Fitting a nanobody to a bacterial nuclear transport factor 2 family protein

How can one binder suit a surface where greasy side chains, charged groups and exposed backbone lie side by side? Nonpolar groups gain from being covered, while polar groups need new partners when they lose water. This site on a bacterial nuclear transport factor 2 family protein poses that problem across the end of a helix, a stretch of sheet and the C-terminal tail.

The target sequence is MASGMGTWEDREQIRELYARYAHTIDNGQWNEWLDCFTEDGVFESSRFGRHAGREGLRRFTAIYKESLGGAKPIHMMTNIAFSVNGDVATGGCYLAYFHCLNGKGVLSAVGHYTDRLRKVGGQWKFESRQVVVDGALPEHI

The starting nanobody is QLQLVESGGGLVQAGGSMRLSCAASRNVFIVVSGWHRQAPGKQRELVAKIYIGDPKYADSVKGRFTISRDNTKNTVYLQMNSLKVEDTAVYYCAARSAVGLETYWGQGTQVTVSS

Co-folded model of the target and the binder:
Amino acid sequence: MASGMGTWEDREQIRELYARYAHTIDNGQWNEWLDCFTEDGVFESSRFGRHAGREGLRRFTAIYKESLGGAKPIHMMTNIAFSVNGDVATGGCYLAYFHCLNGKGVLSAVGHYTDRLRKVGGQWKFESRQVVVDGALPEHI
Amino acid sequence: QLQLVESGGGLVQAGGSMRLSCAASRNVFIVVSGWHRQAPGKQRELVAKIYIGDPKYADSVKGRFTISRDNTKNTVYLQMNSLKVEDTAVYYCAARSAVGLETYWGQGTQVTVSS
């Protein structure tokens, strides 16, 4: 077996995980978003800081929801690449991040994710996910 | 050109409350908006801003002032509670749209807090 490829099933599940992350956070499906992570999972953002475990991740969802002020977020995750070794994977992707409000949308940030994944009970989940914003609309006035 | 129409301001006793409003003249996507203030003989300072729905405050007003926005009216509000004499200043609304780098400014409104 080629090193780092995993099975076809592993690769399909991981691609679905990346998509599910975006759909769940964009639609305010917070429990389903939390299920994208392992129980000890970590999310780290240059904007929102580091949040770990179920309790930490749930606190993040509350902070994030408030920051939206009623705007609809869209996470477009592209250029997804990953290496699978047994029940562990490492990967990443690019992010194009939008806010939409009153029928208007704006590209708010571009950046990238660096990810560690673990297969738990037959399901791939994020063990850690770090996003770095490489460029964003200015927040100062 | 985008114009900011300010309203509110005036004279209030210390401990009182006042609400400032700032409405954009055109229906554009305002990414960040807020207020600066300038007291006589002092430099202009940021009081509060809101990026999308995420507010930030100067330490001197934290817990007393609240910034909010009504996205349907393209209007931002500054609720000022527990006002102090040192809050006396001309308050300037500022905003930036999603396109271009230009910050637009209101003409300013006087807030005077008497003891």
């Amino acid at each position: 077996m080629a090193s780092g490829m995993g099975t076809w099933e592993d690769r399909e599940q991981i691609r679905e995980l990346y998509a599910r992350y975006a759909h769940t956070i964009d639609n305010g499906q917070w429990n389903e978003w939390l299920d994208c992570f392992t129980e000890d999972g970590v999310f780290e953002s240059s904007r929102f800081g580091r949040h770990a475990g179920r309790e930490g991740l749930r606190r993040f969802t509350a902070i994030y929801k408030e920051s939206l002020g009623g705007a609809k977020p869209i996470h477009m995750m592209t250029n997804i690449a990953f290496s699978v070794n047994g029940d562990v994977a490492t990967g990443g992707c690019y992010l194009a991040y939008f806010h939409c409000l009153n029928g208007k949308g704006v590209l708010s940030a571009v950046g990238h994710y660096t990810d560690r994944l673990r297969k738990v009970g037959g399901q791939w989940k994020f063990e850690s996910r770090q996003v770095v914003v490489d460029g964003a609309l200015p927040e100062h006035i | 050109q985008l114009q900011l129409v300010e309203s509110g301001g005036g004279l209030v006793q210390a401990g009182g409350s006042m609400r400032l409003s700032c409405a954009a003249s055109r229906n554009v996507f305002i990414v960040v908006s807020g207020w600066h203030r300038q007291a006589p003989g002092k430099q202009r300072e940021l009081v509060a801003k809101i990026y999308i729905g995420d507010p930030k405050y100067a330490d001197s007003v934290k817990g007393r002032f609240t910034i909010s926005r009504d996205n349907t009216k393209n209007t931002v509000y500054l609720q000022m509670n527990s006002l102090k004499v040192e809050d006396t200043a001309v308050y300037y609304c500022a905003a930036r749209s999603a396109v271009g780098l230009e910050t637009y400014w209101g003409q300013g409104t006087q807030v005077t807090v008497s003891s």

All structures and outcomes here are computed predictions, untested by experiment. Residues are numbered sequentially along each chain, not by an antibody scheme, and every change is in the binder. Each step is compared with the current lead, the best design up to that point.

Q: Binder Y51, in CDR2, rests against target R47 and E139. What does Y51->L do?

A: It comes out behind in the prediction, and the starting design remains the lead. No reliable bound arrangement emerges. Leucine lacks the ring and hydroxyl that may suit these charged neighbours.

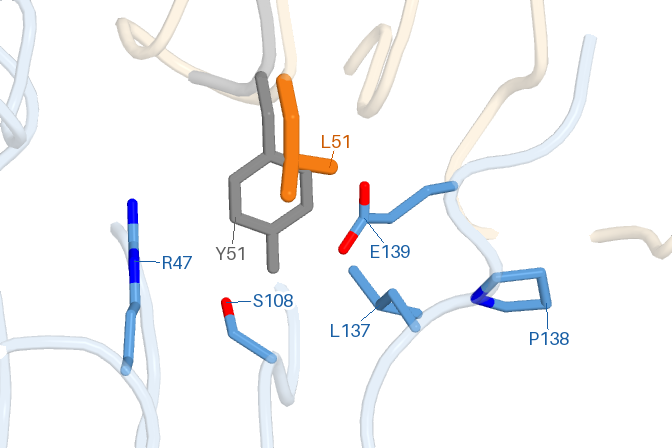
Y51->L is shown near target R47 and E139, with the old side chain gray, the new one orange and target residues blue. Each close-up shows one of several predicted models, with close polar atoms joined by dashes; the discussion ignores those that don't recur across predictions.

Q: Next along CDR2, I52 touches target H99 on a strand. How does I52->F fare?

A: The prediction puts it ahead, and it becomes the current lead. F52 keeps target H99 and adds target A71, suggesting that the larger ring fills the space better. Binder Y51 also meets that histidine now, while F29 leaves it.

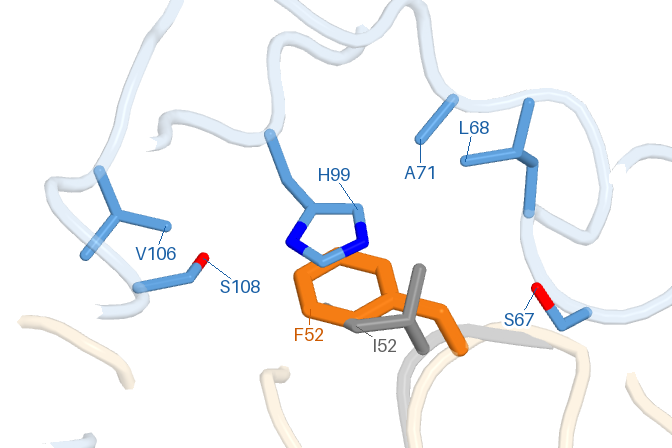
I52->F is shown with target A71, H99 and S108.

Q: G53, in CDR2, shares a backbone-to-backbone hydrogen bond with target S67 in the helix. What follows from G53->L?

A: The variant falls far behind and is dropped. It cannot be placed on the target with confidence. Such a close approach of two backbones probably leaves little room for a side chain.

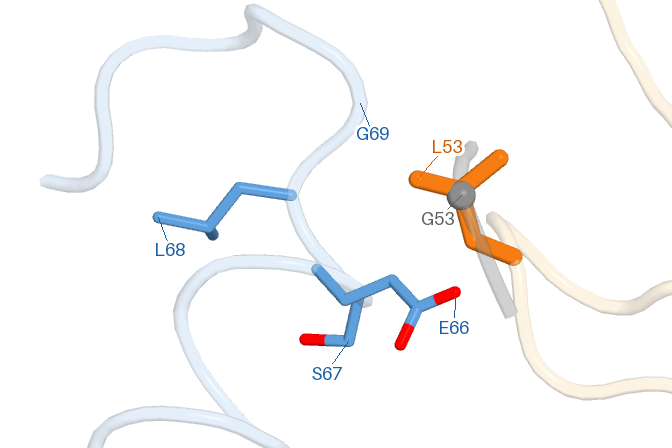
G53->L is shown beside target E66, S67, L68 and G69.

Q: Binder Y51 now touches target R47, H99 and E139. What about Y51->V?

A: This comes out behind, so tyrosine stays. Valine keeps only target E139, although binder V32 gains contact with that residue and L46 with target I141. As with leucine, a smaller aliphatic group seems a poor substitute for the ring.

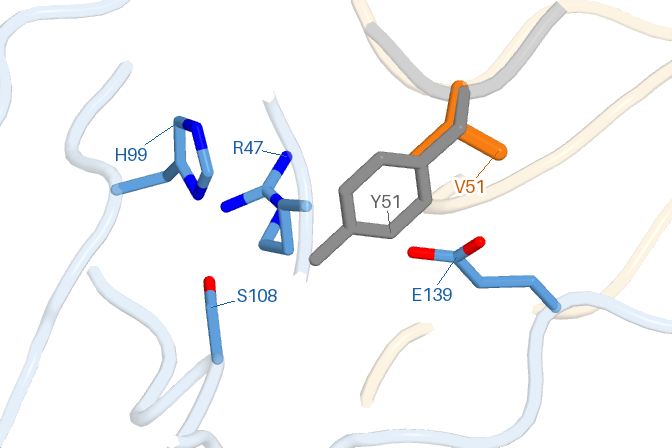
Y51->V is shown with target R47, H99 and E139.

Q: T103, in CDR3, has no lasting target contact in the current lead. What does T103->V bring?

A: It comes out ahead in the prediction and is carried forward. V103 lies against the target's terminal I141, as does binder L46. Binder V32 gains target E139, and R96 adds a hydrogen bond to target H140. Replacing a hydroxyl with a methyl plausibly gives the isoleucine a better nonpolar seat with little added bulk.

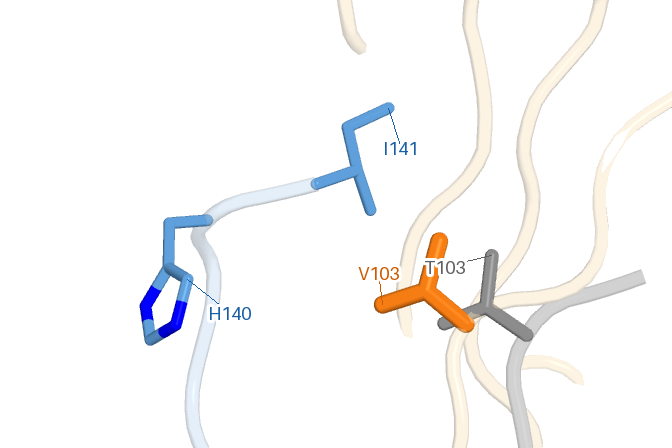
T103->V is shown next to target H140 and I141.

Q: A94, at the base of CDR3, also touches target I141. How does A94->I compare?

A: The two are about level, and alanine is retained. I94 touches target I141, but binder V103 no longer does, so the larger residue appears to trade one contact for another.

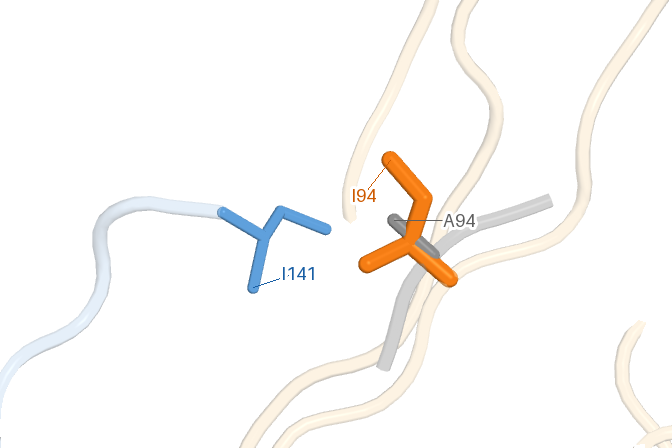
A94->I is shown with target I141.

Q: Binder Y51 lies against target R47, H99 and E139, and G53 bonds to the backbone of target S67. What happens with Y51->F/G53->L?

A: The pair lands far behind the current lead, with no dependable placement. G53->L alone caused a similar fall and could account for this one, leaving the worth of the tyrosine hydroxyl unresolved.

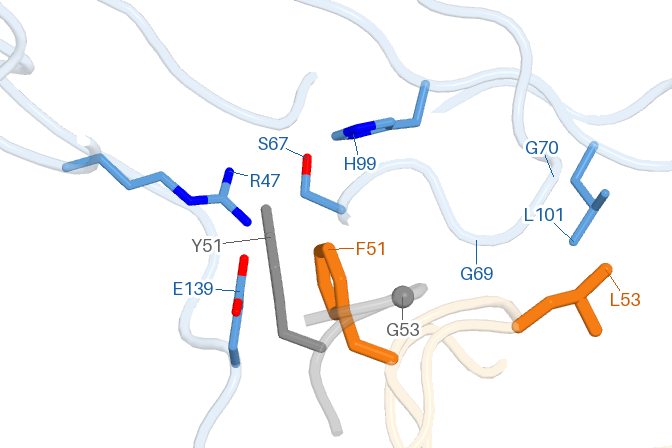
Y51->F/G53->L is shown with target R47, S67, H99 and E139.

Q: S33, in CDR1, only grazes target I141, while F52 meets target A71 and H99. Where does S33->W/F52->L rank?

A: Behind in the prediction, so neither change is kept. W33 still only skims the isoleucine, and L52 retains target H99 but loses A71. Binder H36 and L46 leave target I141 and Y51 leaves target H99, though F29 gains target C100. Tryptophan may disturb the tail's seat and leucine may underfill its space, but their effects cannot be separated.

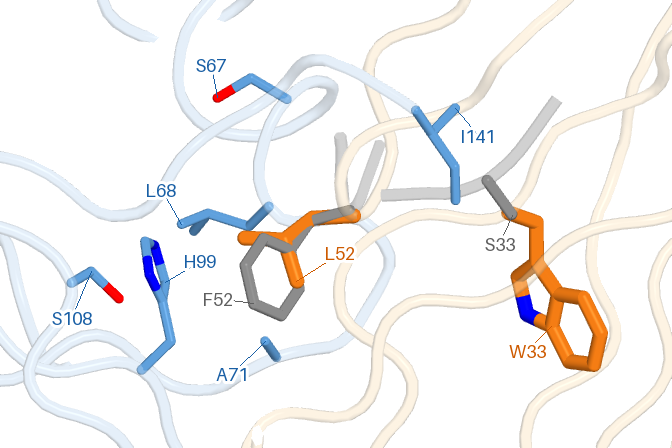
S33->W/F52->L is shown with target A71, H99 and I141.

Q: A98, in CDR3, sits against target V106 on a strand. What is the effect of A98->G?

A: The ranking hardly moves, and the lead stands. Glycine just brushes target V106, while binder R96 gains a hydrogen bond to the backbone of target P138. The methyl may matter little, or the new bond may offset its loss.

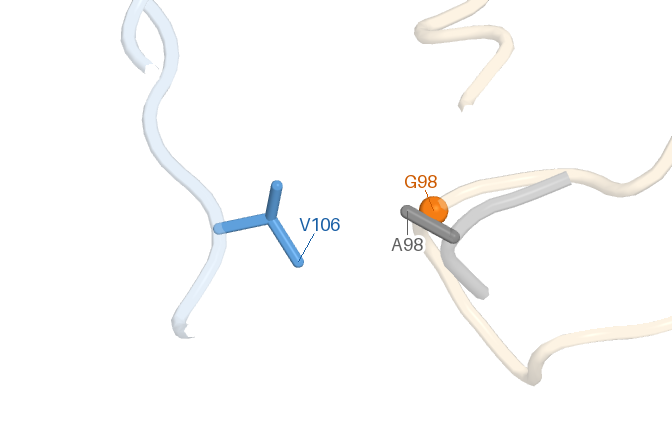
A98->G is shown beside target V106.

Q: E102, in CDR3, makes no persistent contact with the target. What comes of reversing its charge with E102->K?

A: The prediction is roughly a tie, and glutamate stays. Lysine finds no regular partner either, which suggests that charge here has little bearing on the interface.

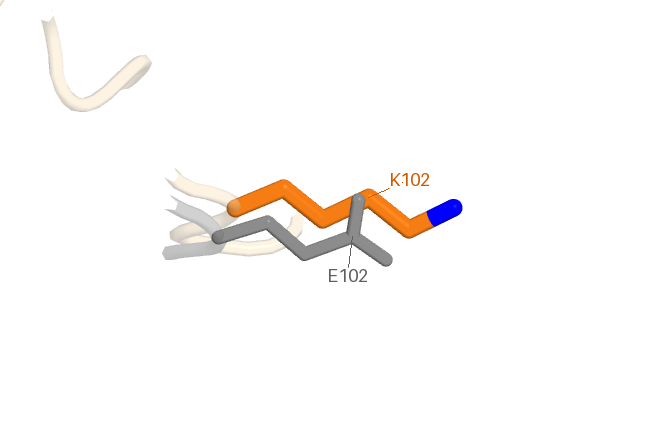
E102->K is shown, with no target residue close enough to draw.

Q: G100, in the same loop, also lacks a steady target partner. How does G100->D do?

A: It comes out about even and is not adopted at this step. D100 makes no lasting contact. Elsewhere binder F52 gains target S108, while Y51 loses target H99 and D54 loses target S67, apparently to little net effect.

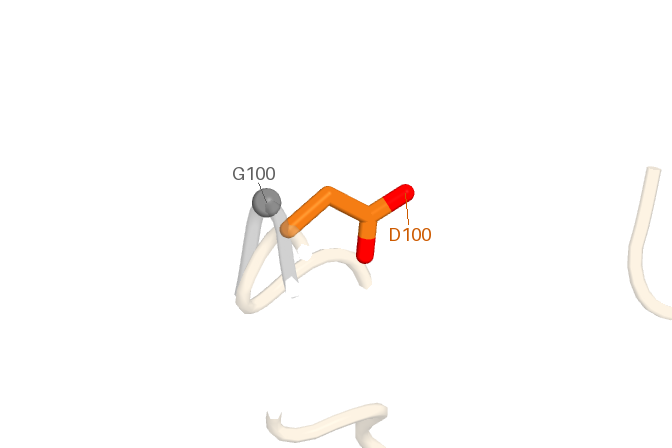
G100->D is shown, with no target residue in drawing range.

Q: F29, in CDR1, covers target L101, K104 and V106, and G53 holds its backbone bond to target S67. What does F29->Q/G53->M give?

A: A design far behind the current lead, for which no convincing complex is predicted. Glutamine would put a polar group on a largely greasy patch, and methionine could crowd the helix as leucine may. The cost of losing F29 alone remains unknown.

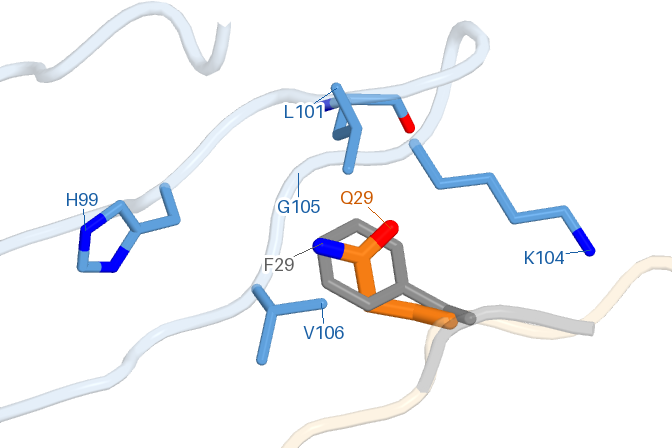
F29->Q is shown with target H99, L101, K104 and V106.

Q: Binder A98 still touches target V106. What happens with A98->F?

A: The prediction places it behind, and alanine remains. The ring reaches both target V106 and L137, so the contacts do not explain the loss. Since glycine is tolerated, bulk here may strain the loop or the target's tail.

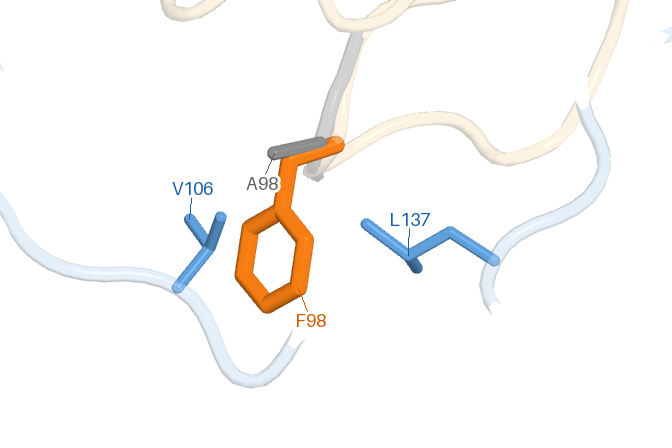
A98->F is shown with target V106 and L137.

Q: Neither V99 nor G100 in CDR3 touches the target consistently. How does V99->D/G100->D fare?

A: It comes out ahead and becomes the current lead. Neither aspartate makes a steady contact. However, binder F29 gains target C100, F52 gains target S108, and Y51 exchanges its contact with target H99 for a hydrogen bond to the backbone of target L137. The benefit looks indirect, perhaps through loop shape or charge. G100->D alone was level, which points to V99->D or the combination.

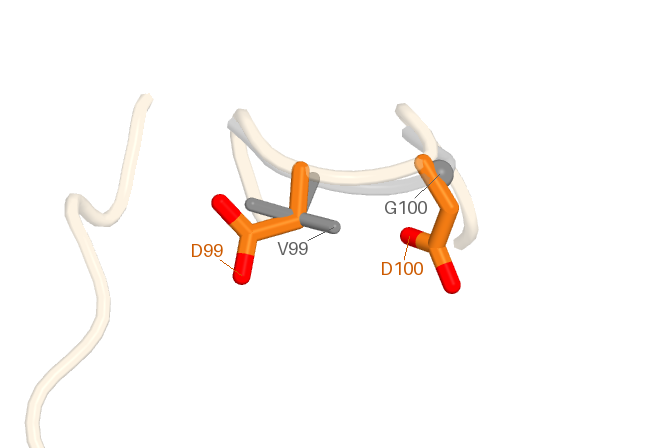
V99->D/G100->D is shown, with no target residue near enough to appear.

Q: R96, in CDR3, leans on target P138 and hydrogen bonds to the backbone of target H140. What does R96->V do?

A: It ends up behind, so arginine stays. Valine makes only glancing contact with target P138, H140 and I141. The contacts just gained by binder F29, Y51 and F52 disappear, although Y51 regains target H99 and K49 settles against target E139. Losing arginine's reach and hydrogen bond is the likely cost.

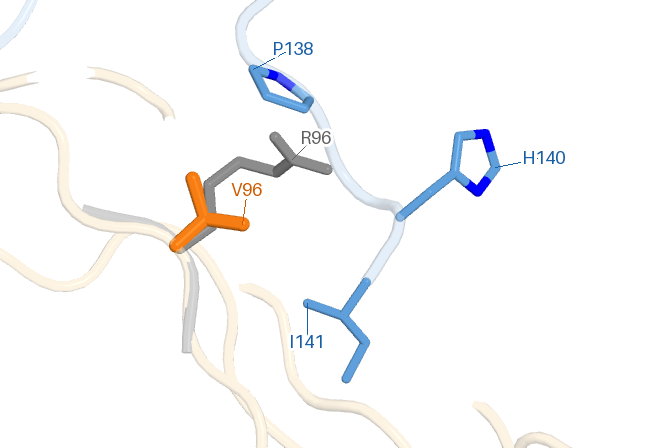
R96->V is shown with target P138, H140 and I141.

Q: Binder G53 still pairs with the backbone of target S67. What about G53->K?

A: It comes out far behind in the prediction, without a trustworthy bound structure, and is discarded. A charged side chain fares like the nonpolar ones, suggesting that the trouble is size, or a backbone shape that glycine adopts most easily.

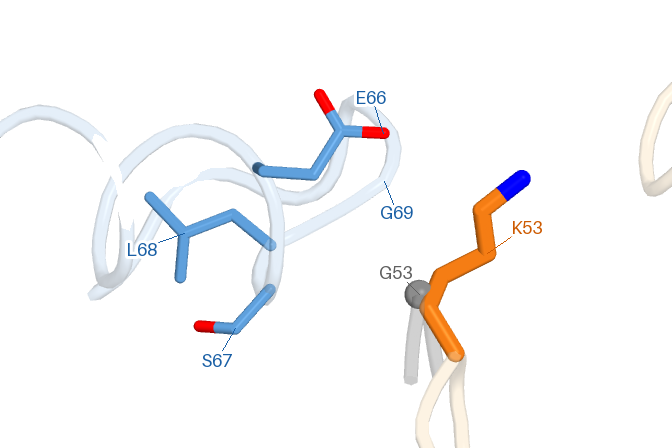
G53->K is shown beside target E66, S67, L68 and G69.

The best design overall carries I52->F/V99->D/G100->D/T103->V. It comes out far ahead of the start, with a confidently predicted interface.

Its sequence is QLQLVESGGGLVQAGGSMRLSCAASRNVFIVVSGWHRQAPGKQRELVAKIYFGDPKYADSVKGRFTISRDNTKNTVYLQMNSLKVEDTAVYYCAARSADDLEVYWGQGTQVTVSS

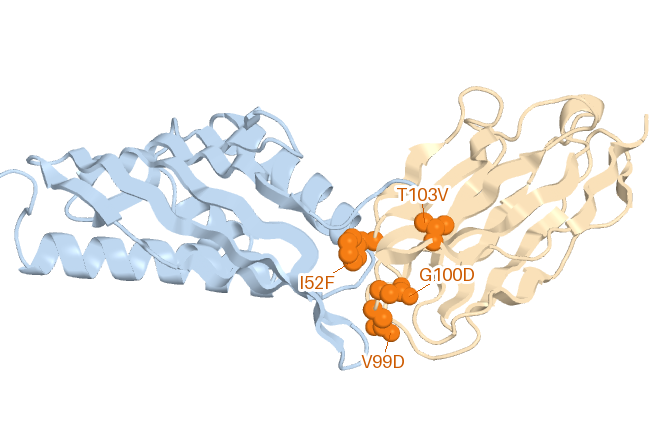
The final complex is shown with the target pale blue, the binder pale orange and the side chains that differ from the start as orange spheres.

What does this target want from a binder? The predictions favor a snug, mostly nonpolar seat for target I141, formed by binder V32, H36, L46, K49, A94 and V103. Valine is preferred to threonine at 103, while isoleucine at 94 adds nothing. The tail's backbone takes hydrogen bonds from binder H36, K49, Y51 and R96, with tyrosine at 51 and arginine at 96 favored over the aliphatic replacements tried.

On the sheet, the modelled interface rests on aromatic rings: binder F52 against target H99 and S108, and binder F29 across the patch around target L101 and V106. At the helix, the predictions strongly favor glycine at binder position 53, where the backbones meet. Away from direct contact, they favor the aspartate pair at 99 and 100 and accept either charge at 102. They argue against a bulky ring at 98, against tryptophan at 33 combined with leucine at 52, and above all against a large side chain at 53.